Substitutions in an antibody Fv modelled against a bacterial HMA domain

The binder covers a helix of a bacterial HMA domain-containing protein, together with the loop leading into it and a neighboring strand and loop. This surface mixes small and aliphatic side chains with a histidine, an arginine and an aspartate.

Target sequence: MTTSSTTFSVSGMSCAHCVSAVTRAVQQVDAGANVQVDLDKQTVAVTSGASTDAVKAAIEQAGYPVKSSG

Starting Fv: VH: QVQLVQSGAEVRKPGASVTVSCKTSGYTSADRYIVWVRQAPGQGLEWMGVIALNYDFTYFAQKFKGRVTLTRDTSTSTVFMELSSLRSDDTAIYYCARQDIYGDPDDIISGINFWGQGTLVTVSS VL: DIVMTQSPLSLPVTPGEAASISCRSSQSLLDLGGNIFFDWYLQKPGQSPQLLIYLVPNRFTGVPHRFSGSGSGTEFTLKISRVEAEDVGVYYCMQSGHRYTFGQGTKVEIK

The two are predicted to dock like this:
């Protein structure tokens, strides 16, 4: 039951449709994940019990390259 | 079955703020968003911003950043739009509308498909 | 911001005939998944706007089949195959791929 928070810097997000896609992709990995997307900053902040690598892979598989994480 | 009911007409003086509420009902399995659109007398539609109902997300038209605040109260299924530093050219009908987004990234279903009745905000000295 | 330019801005029509409205976007609205983030809305006199076409060419539930949307990239068209009196109002195109923007509106009225 250990959760962690990671902020991913991504590219290519421009609208609510992108937010919906990214949020669903992360929640497929962890249905309880908290996802906060900032379109102006191009960031995805995730609080999850899933590994950072699994969350990153989900974001990238949804079509949004991850530039960095922290 | 989706419904949006907005608060009543408002009159304000320049420099004041106004808050319009929008209560939504009707469940869907979509990611549910409330979009705010205004229409000045005799003019076209102007998008102001969007707020998600299910998670922490807002996004604003560039023109309104810094003057518009969107908040939600999930216990009452109500969204609030506050517009500050009012000017006479903010006189308009303000609509809230529901945009339900679902489907895969390759097969998205969307559209602003349910609209509130509109709220007239008049800004006059 | 993406500019949406409609033409014509006023369209007098004869019932029973076809009508066509154009809208041009300043940037492509096609995403990598093949979705076109472009909608058509109608605002009948005295009413709130209503959705006609979402993510062109998809017709919203209950919208008559005489309405059809087409286009790709930056050029879009709404066609009404046989105009009826109830079709009067102002038609707006809208893009939803970025910060949402509407076209100026096309007022359709019976001549």
């Amino acid at each position: 039951m250990t959760t962690s928070s990671t902020t991913f810097s991504v590219s290519g997000m421009s609208c609510a449709h992108c937010v919906s896609a990214v949020t669903r992709a992360v929640q497929q990995v962890d249905a309880g994940a908290n996802v906060q997307v900032d379109l102006d900053k191009q960031t995805v902040a995730v609080t999850s019990g899933a590994s950072t690598d699994a969350v990153k892979a989900a974001i990238e598989q949804a079509g949004y390259p991850v530039k960095s994480s922290g | 079955q989706v419904q949006l009911v907005q608060s009543g007409a408002e009159v304000r003086k320049p420099g004041a703020s106004v808050t319009v509420s929008c209560k939504t009902s009707g469940y869907t399995s979509a990611d549910r968003y409330i979009v705010w659109v205004r229409q000045a007398p005799g003019q076209g539609l102007e998008w102001m911003g969007v707020i998600a109902l299910n998670y922490d997300f807002t996004y604003f038209a560039q023109k309104f950043k810094g003057r518009v605040t969107l908040t939600r109260d999930t216990s009452t299924s109500t969204v609030f739009m506050e517009l500050s530093s009012l000017r006479s050219d903010d006189t308009a009908i303000y609509y809230c509308a529901r945009q339900d987004i679902y489907g895969d990234p390759d097969d998205i279903i969307s559209g602003i498909n349910f609209w509130g009745q509109g709220t007239l905000v008049t800004v006059s000295s | 911001d993406i500019v949406m330019t409609q033409s014509p801005l006023s369209l007098p029509v004869t019932p029973g005939e076809a009508a066509s409205i154009s809208c041009r976007s300043s940037q492509s609205l096609l995403d990598l998944g093949g979705n076109i983030f472009f909608d058509w809305y109608l605002q009948k006199p005295g009413q709130s706007p209503q959705l006609l076409i979402y993510l062109v060419p998809n017709r919203f539930t209950g919208v008559p089949h005489r309405f059809s949307g087409s286009g790709s990239g930056t050029e879009f068209t709404l066609k009404i195959s046989r105009v009826e009196a109830e079709d009067v109002g102002v038609y707006y195109c809208m893009q939803s791929g970025h910060r949402y923007t509407f076209g100026q509106g096309t007022k359709v009225e019976i001549k």

All structures and effects on binding come from computation, not experiment. Binder residues are marked heavy or light and are numbered sequentially along each chain, not by an antibody scheme. Each variant is built on the running best, initially the starting Fv, and compared with it.

1. For heavy Ser110 to Thr with light Gly97 to Leu, predicted affinity is severely compromised. Originally, the CDR-H3 serine hydrogen-bonds to target His17, and the backbone of the CDR-L3 glycine to target Ser14. The variant cannot be placed reliably on the target. Crowding is a possible cause, but either substitution could be responsible.

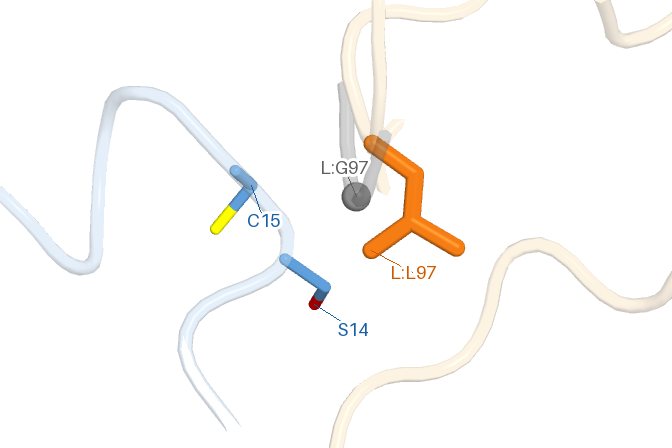
Light Gly97 to Leu, with the old residue gray, the new one orange, and target Ser14 and Cys15 blue. Throughout, dashed lines are the polar contacts of just the one model drawn; the text follows the consensus of the predictions, so the two can differ.

2. Heavy Tyr33 to Met with light Phe37 to Leu makes for a far worse predicted binder. In CDR-H1, methionine still touches target Ala16 but lacks the tyrosine's hydrogen bond to its backbone. In CDR-L1, leucine keeps contact with target His17 and adds Cys15, though it offers no flat ring. Either aromatic residue may be missed.

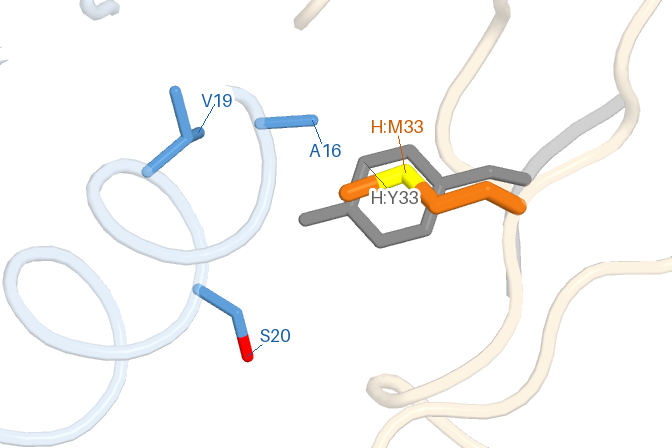
Heavy Tyr33 to Met beside target Ala16, Val19 and Ser20.

3. With heavy Asp56 to Pro and light Gly33 to Phe, predicted binding improves. The CDR-H2 proline rests against target Gln36, as the aspartate does, and may stiffen its loop. The CDR-L1 phenylalanine grazes target Ala62 and Gly63, where glycine has no lasting contact. Their contributions cannot be separated, and both enter the running best.

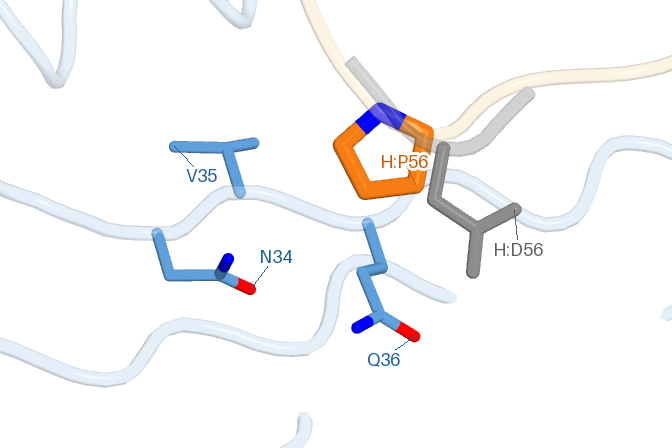
Heavy Asp56 to Pro near target Asn34, Val35 and Gln36.

4. For light Phe37 to Leu with light Tyr100 to Trp, computed affinity is compromised. The larger CDR-L3 ring sits more fully against target Ala16, but the leucine now meets target Cys15 instead of His17. Other contacts come and go, and the gains apparently fail to offset the losses.

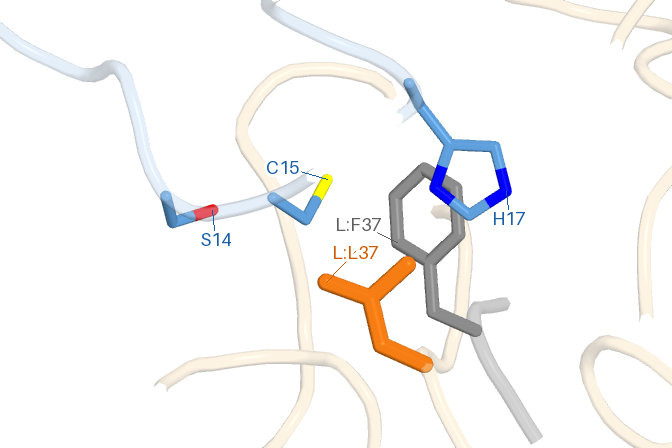
Light Phe37 to Leu with target Ser14, Cys15 and His17.

5. Heavy Asp31 to Gln with heavy Tyr59 to Phe yields a worse binder in the model. The CDR-H1 glutamine stays against target Ser20 but loses the aspartate's hydrogen bond, along with a negative charge near target Arg24. The CDR-H2 phenylalanine preserves contact with target Leu39. The contacts implicate the glutamine, although the missing tyrosine hydroxyl may also matter.

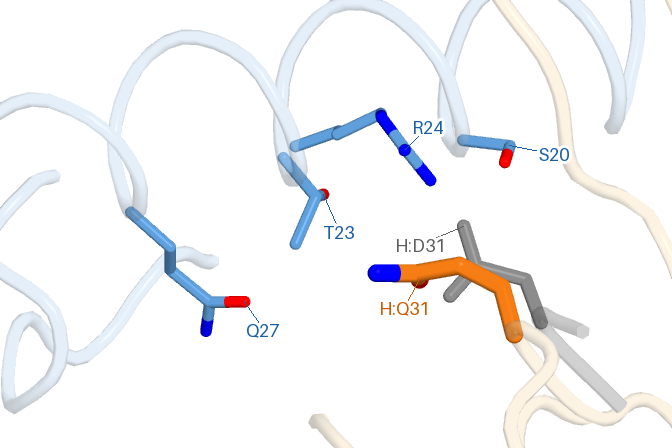
Heavy Asp31 to Gln near target Ser20, Thr23 and Arg24.

6. With heavy Gly103 to Leu, modelled binding improves. This CDR-H3 position trades a backbone hydrogen bond to target Arg24 for side-chain contact with Ser20, Ala21 and Arg24, while heavy Ile101 gives up target Ser20. Leucine probably suits the shallow surface formed by the small residues and the arginine's aliphatic stem. It joins the running best.

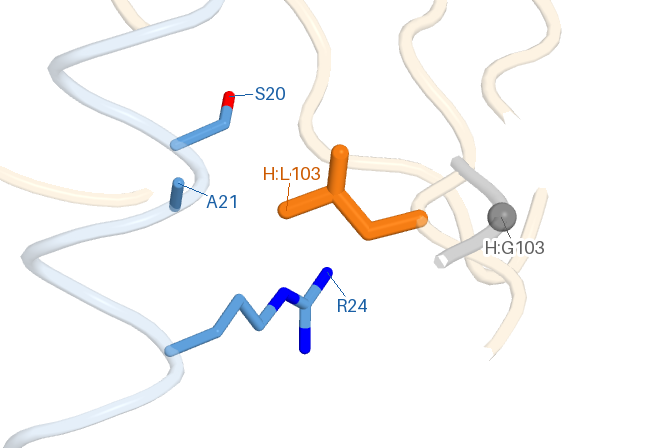
Heavy Gly103 to Leu beside target Ser20, Ala21 and Arg24.

7. For heavy Ser29 to Tyr with light Phe37 to Asn, expected affinity is greatly reduced. The CDR-H1 backbone hydrogen bond to target Arg24 survives the change to tyrosine. Asparagine replaces the ring's packing against target His17 with a hydrogen bond, seemingly a poor exchange, though the pairing prevents a firm attribution.

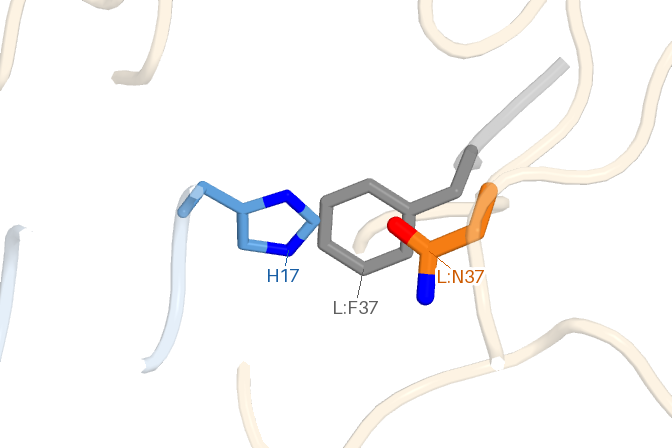
Light Phe37 to Asn next to target His17.

8. Heavy Tyr33 to Ile with heavy Leu103 to His makes for a weaker predicted binder. Isoleucine loses the tyrosine's packing against target Ala16 and its hydrogen bonds to Ala16 and Ser20. Histidine retains the leucine's contacts and adds a hydrogen bond to target Ser20, so removing the tyrosine is the likelier cause.

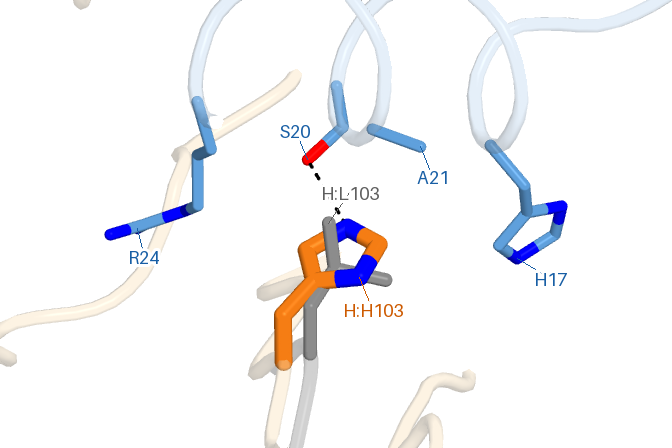
Heavy Leu103 to His among target His17, Ser20, Ala21 and Arg24.

9. With heavy Pro56 to Leu and heavy Tyr59 to Leu, computed binding deteriorates sharply. Heavy Leu56 only brushes target Gln36 and Val37, whereas proline sits against Gln36. Heavy Leu59 still meets target Leu39. Lost loop rigidity or aromatic surface may contribute, but the contacts do not explain so large a drop.

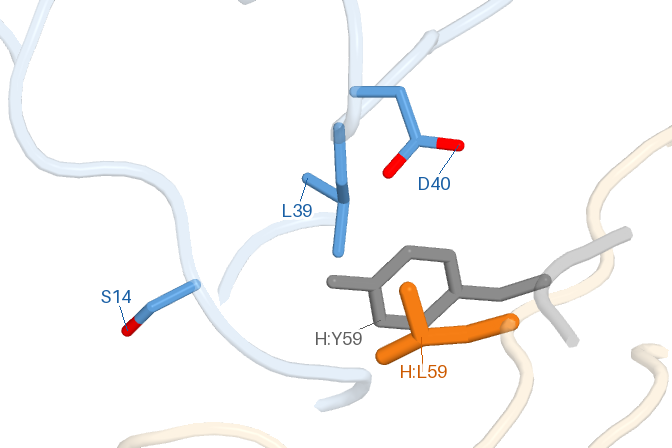
Heavy Tyr59 to Leu with target Ser14, Leu39 and Asp40.

10. For heavy Phe57 to Trp, predicted affinity is compromised. The CDR-H2 indole keeps the phenylalanine's contacts with target Ala16, Val19 and Leu39, and also reaches Val37 and hydrogen-bonds to its backbone. These gains leave the decline unexplained; the larger ring may fit this hydrophobic patch less comfortably.

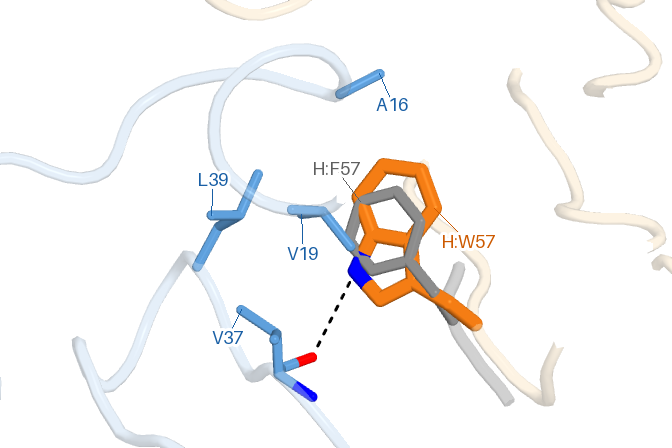
Heavy Phe57 to Trp among target Ala16, Val19, Val37 and Leu39.

11. Heavy Tyr55 to Arg gives a worse modelled binder. The CDR-H2 tyrosine lies across target Val19 and Thr23, while arginine retains only Thr23. A flexible, charged side chain is probably a poorer cover for these methyl-bearing residues than a ring.

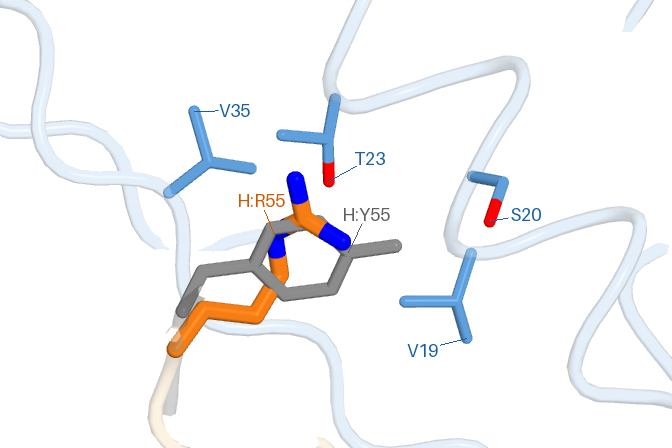
Heavy Tyr55 to Arg near target Val19, Ser20 and Thr23.

12. With light Phe37 to Pro, predicted binding deteriorates severely. Contact from this position to target His17 disappears, and the losses spread: heavy Phe57 leaves target Ala16, heavy Leu103 leaves target Arg24, and light His98 leaves target Ser14. The phenyl ring may help seat the whole Fv, although proline could also distort the backbone.

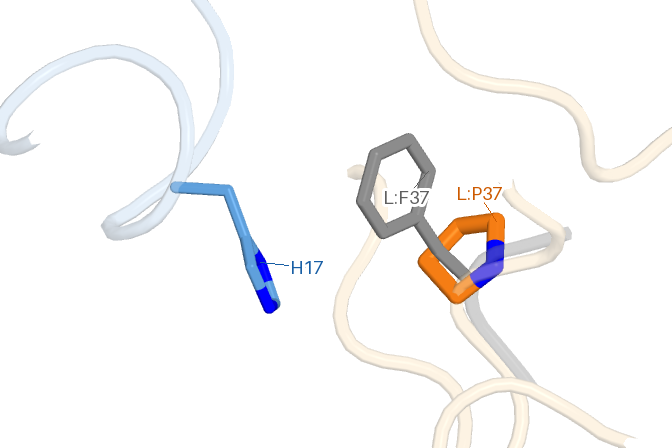
Light Phe37 to Pro with target His17.

13. For heavy Ile101 to Leu with heavy Leu103 to Met, expected affinity is reduced. Heavy Leu101 keeps target Ala16 and His17 and adds Ser20, while methionine keeps target Ala21 but exchanges Ser20 and Arg24 for His17. Heavy Tyr33 also loses its hydrogen bond to target Ala16. Even conservative changes in CDR-H3 shape appear to disturb the fit along the helix.

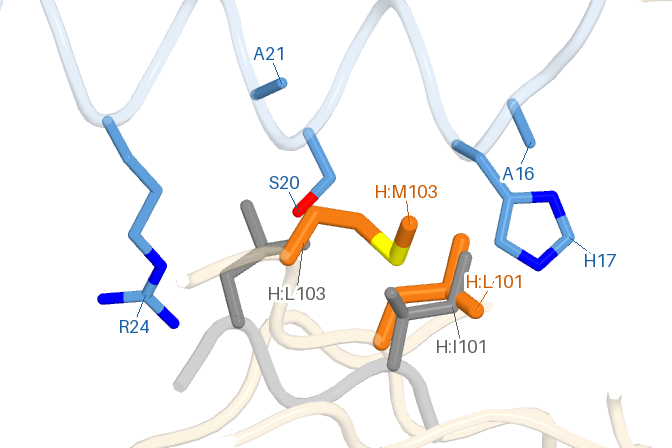
Heavy Ile101 to Leu and Leu103 to Met along target Ala16, His17, Ser20, Ala21 and Arg24.

14. Heavy Ser29 to Phe with heavy Ile109 to Trp makes for a much poorer predicted binder. The backbone hydrogen bond from heavy position 29 to target Arg24 is lost, the Fv shifts, and heavy Leu103 slips off target Ser20 and Arg24. Neither residue at heavy 109 holds a target contact, so any effect of tryptophan is presumably indirect, through the shape of CDR-H3.

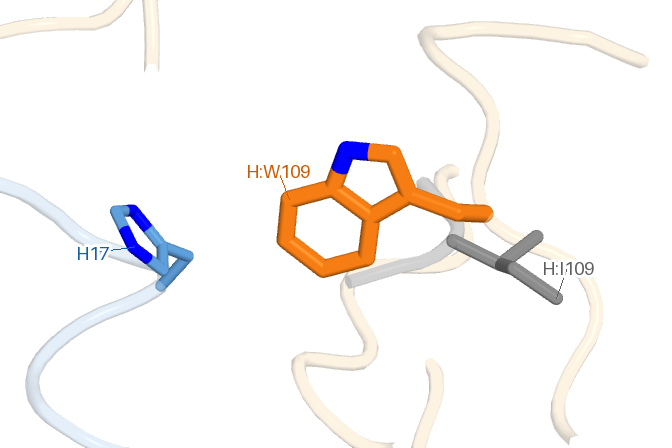
Heavy Ile109 to Trp, shown with target His17.

15. With light Phe37 to Asp, modelled binding falls steeply. No dependable bound arrangement emerges, so new contacts cannot be assigned. A short carboxylate, costly to bury, appears unable to replace the aromatic surface against target His17.

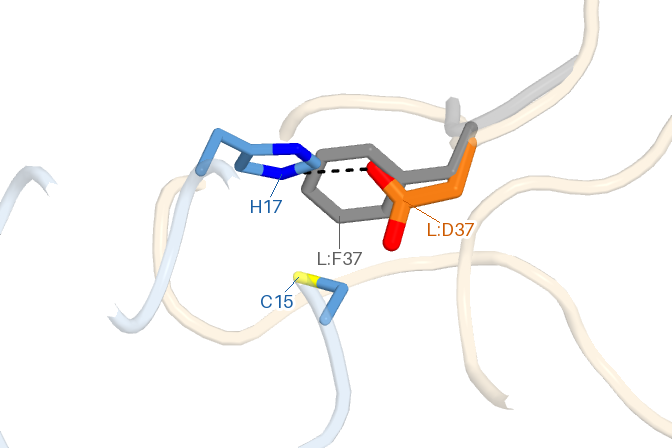
Light Phe37 to Asp with target Cys15 and His17.

16. For heavy Asp107 to Arg with light Arg99 to Gly, predicted affinity is improved. CDR-L3 gives up a salt bridge to target Asp40 and forms a main-chain hydrogen bond with the backbone of target Ser14, while heavy Tyr59 gains contact with Asp40. Glycine may let the loop settle closer. Heavy 107 in CDR-H3 has no persistent contact before or after, but its charge reversal could contribute. Both substitutions are carried forward.

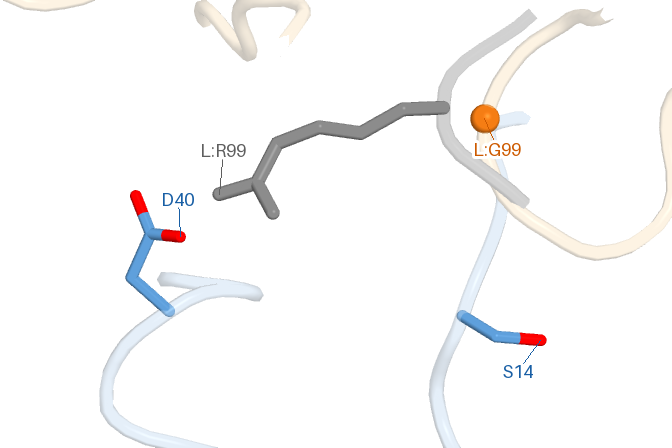
Light Arg99 to Gly near target Ser14 and Asp40.

17. Light Val56 to Ile with light Arg59 to Lys gives an essentially unchanged binder by prediction. Both CDR-L2 substitutions are conservative, and neither position engages the target before or after. Target Arg24 loses its salt bridge with heavy Asp31 and gains a backbone hydrogen bond from heavy Leu103, changes that may cancel. The running best is retained.

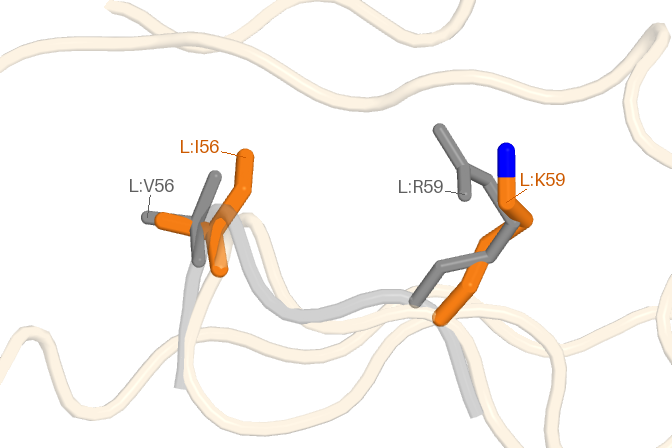
Light Val56 to Ile and Arg59 to Lys, with no target residue near enough to draw.

The overall best design carries heavy Asp56 to Pro, Gly103 to Leu and Asp107 to Arg, with light Gly33 to Phe and Arg99 to Gly. It is predicted to bind far better than the starting Fv, and its interface is modelled with confidence.

Final Fv: VH: QVQLVQSGAEVRKPGASVTVSCKTSGYTSADRYIVWVRQAPGQGLEWMGVIALNYPFTYFAQKFKGRVTLTRDTSTSTVFMELSSLRSDDTAIYYCARQDIYLDPDRIISGINFWGQGTLVTVSS VL: DIVMTQSPLSLPVTPGEAASISCRSSQSLLDLFGNIFFDWYLQKPGQSPQLLIYLVPNRFTGVPHRFSGSGSGTEFTLKISRVEAEDVGVYYCMQSGHGYTFGQGTKVEIK

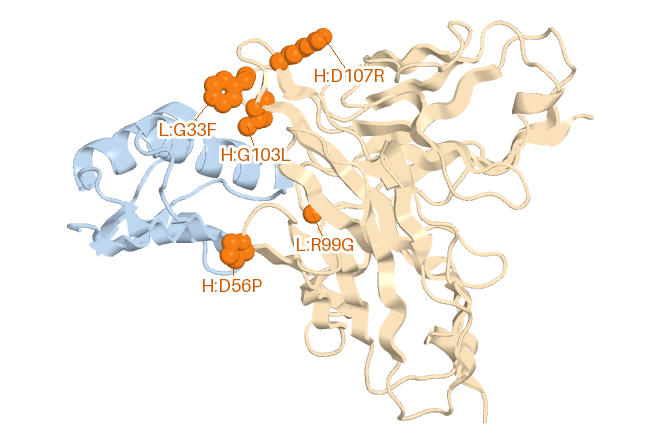
The final complex, with the target pale blue, the binder pale orange and the substituted side chains as orange spheres.

The predictions favor aromatic and aliphatic side chains fitted closely around the target helix. Target His17 is best served by light Phe37, with heavy Ile101 alongside and a hydrogen bond from heavy Ser110. Heavy Tyr33 supplies a ring and hydrogen bonds at target Ala16 and Ser20, and acidic heavy Asp31 pairs with target Ser20 and Arg24. Leucine at heavy 103, covering target Ser20, Ala21 and Arg24, is the only gain shown in isolation. Heavy Tyr55, Phe57 and Tyr59 provide aromatic cover for target Val19, Thr23 and Leu39.

At the margins, paired substitutions support heavy Pro56 by target Gln36, light Phe33 by target Ala62 and Gly63, and glycines at light 97 and 99 by target Ser14. The predictions disfavor every tested replacement of light Phe37, arginine at heavy 55, tryptophan at heavy 57 and, less certainly, loss of heavy Tyr33 or extra bulk at heavy 29, 109 and 110. An added contact or hydrogen bond does not by itself ensure better predicted binding.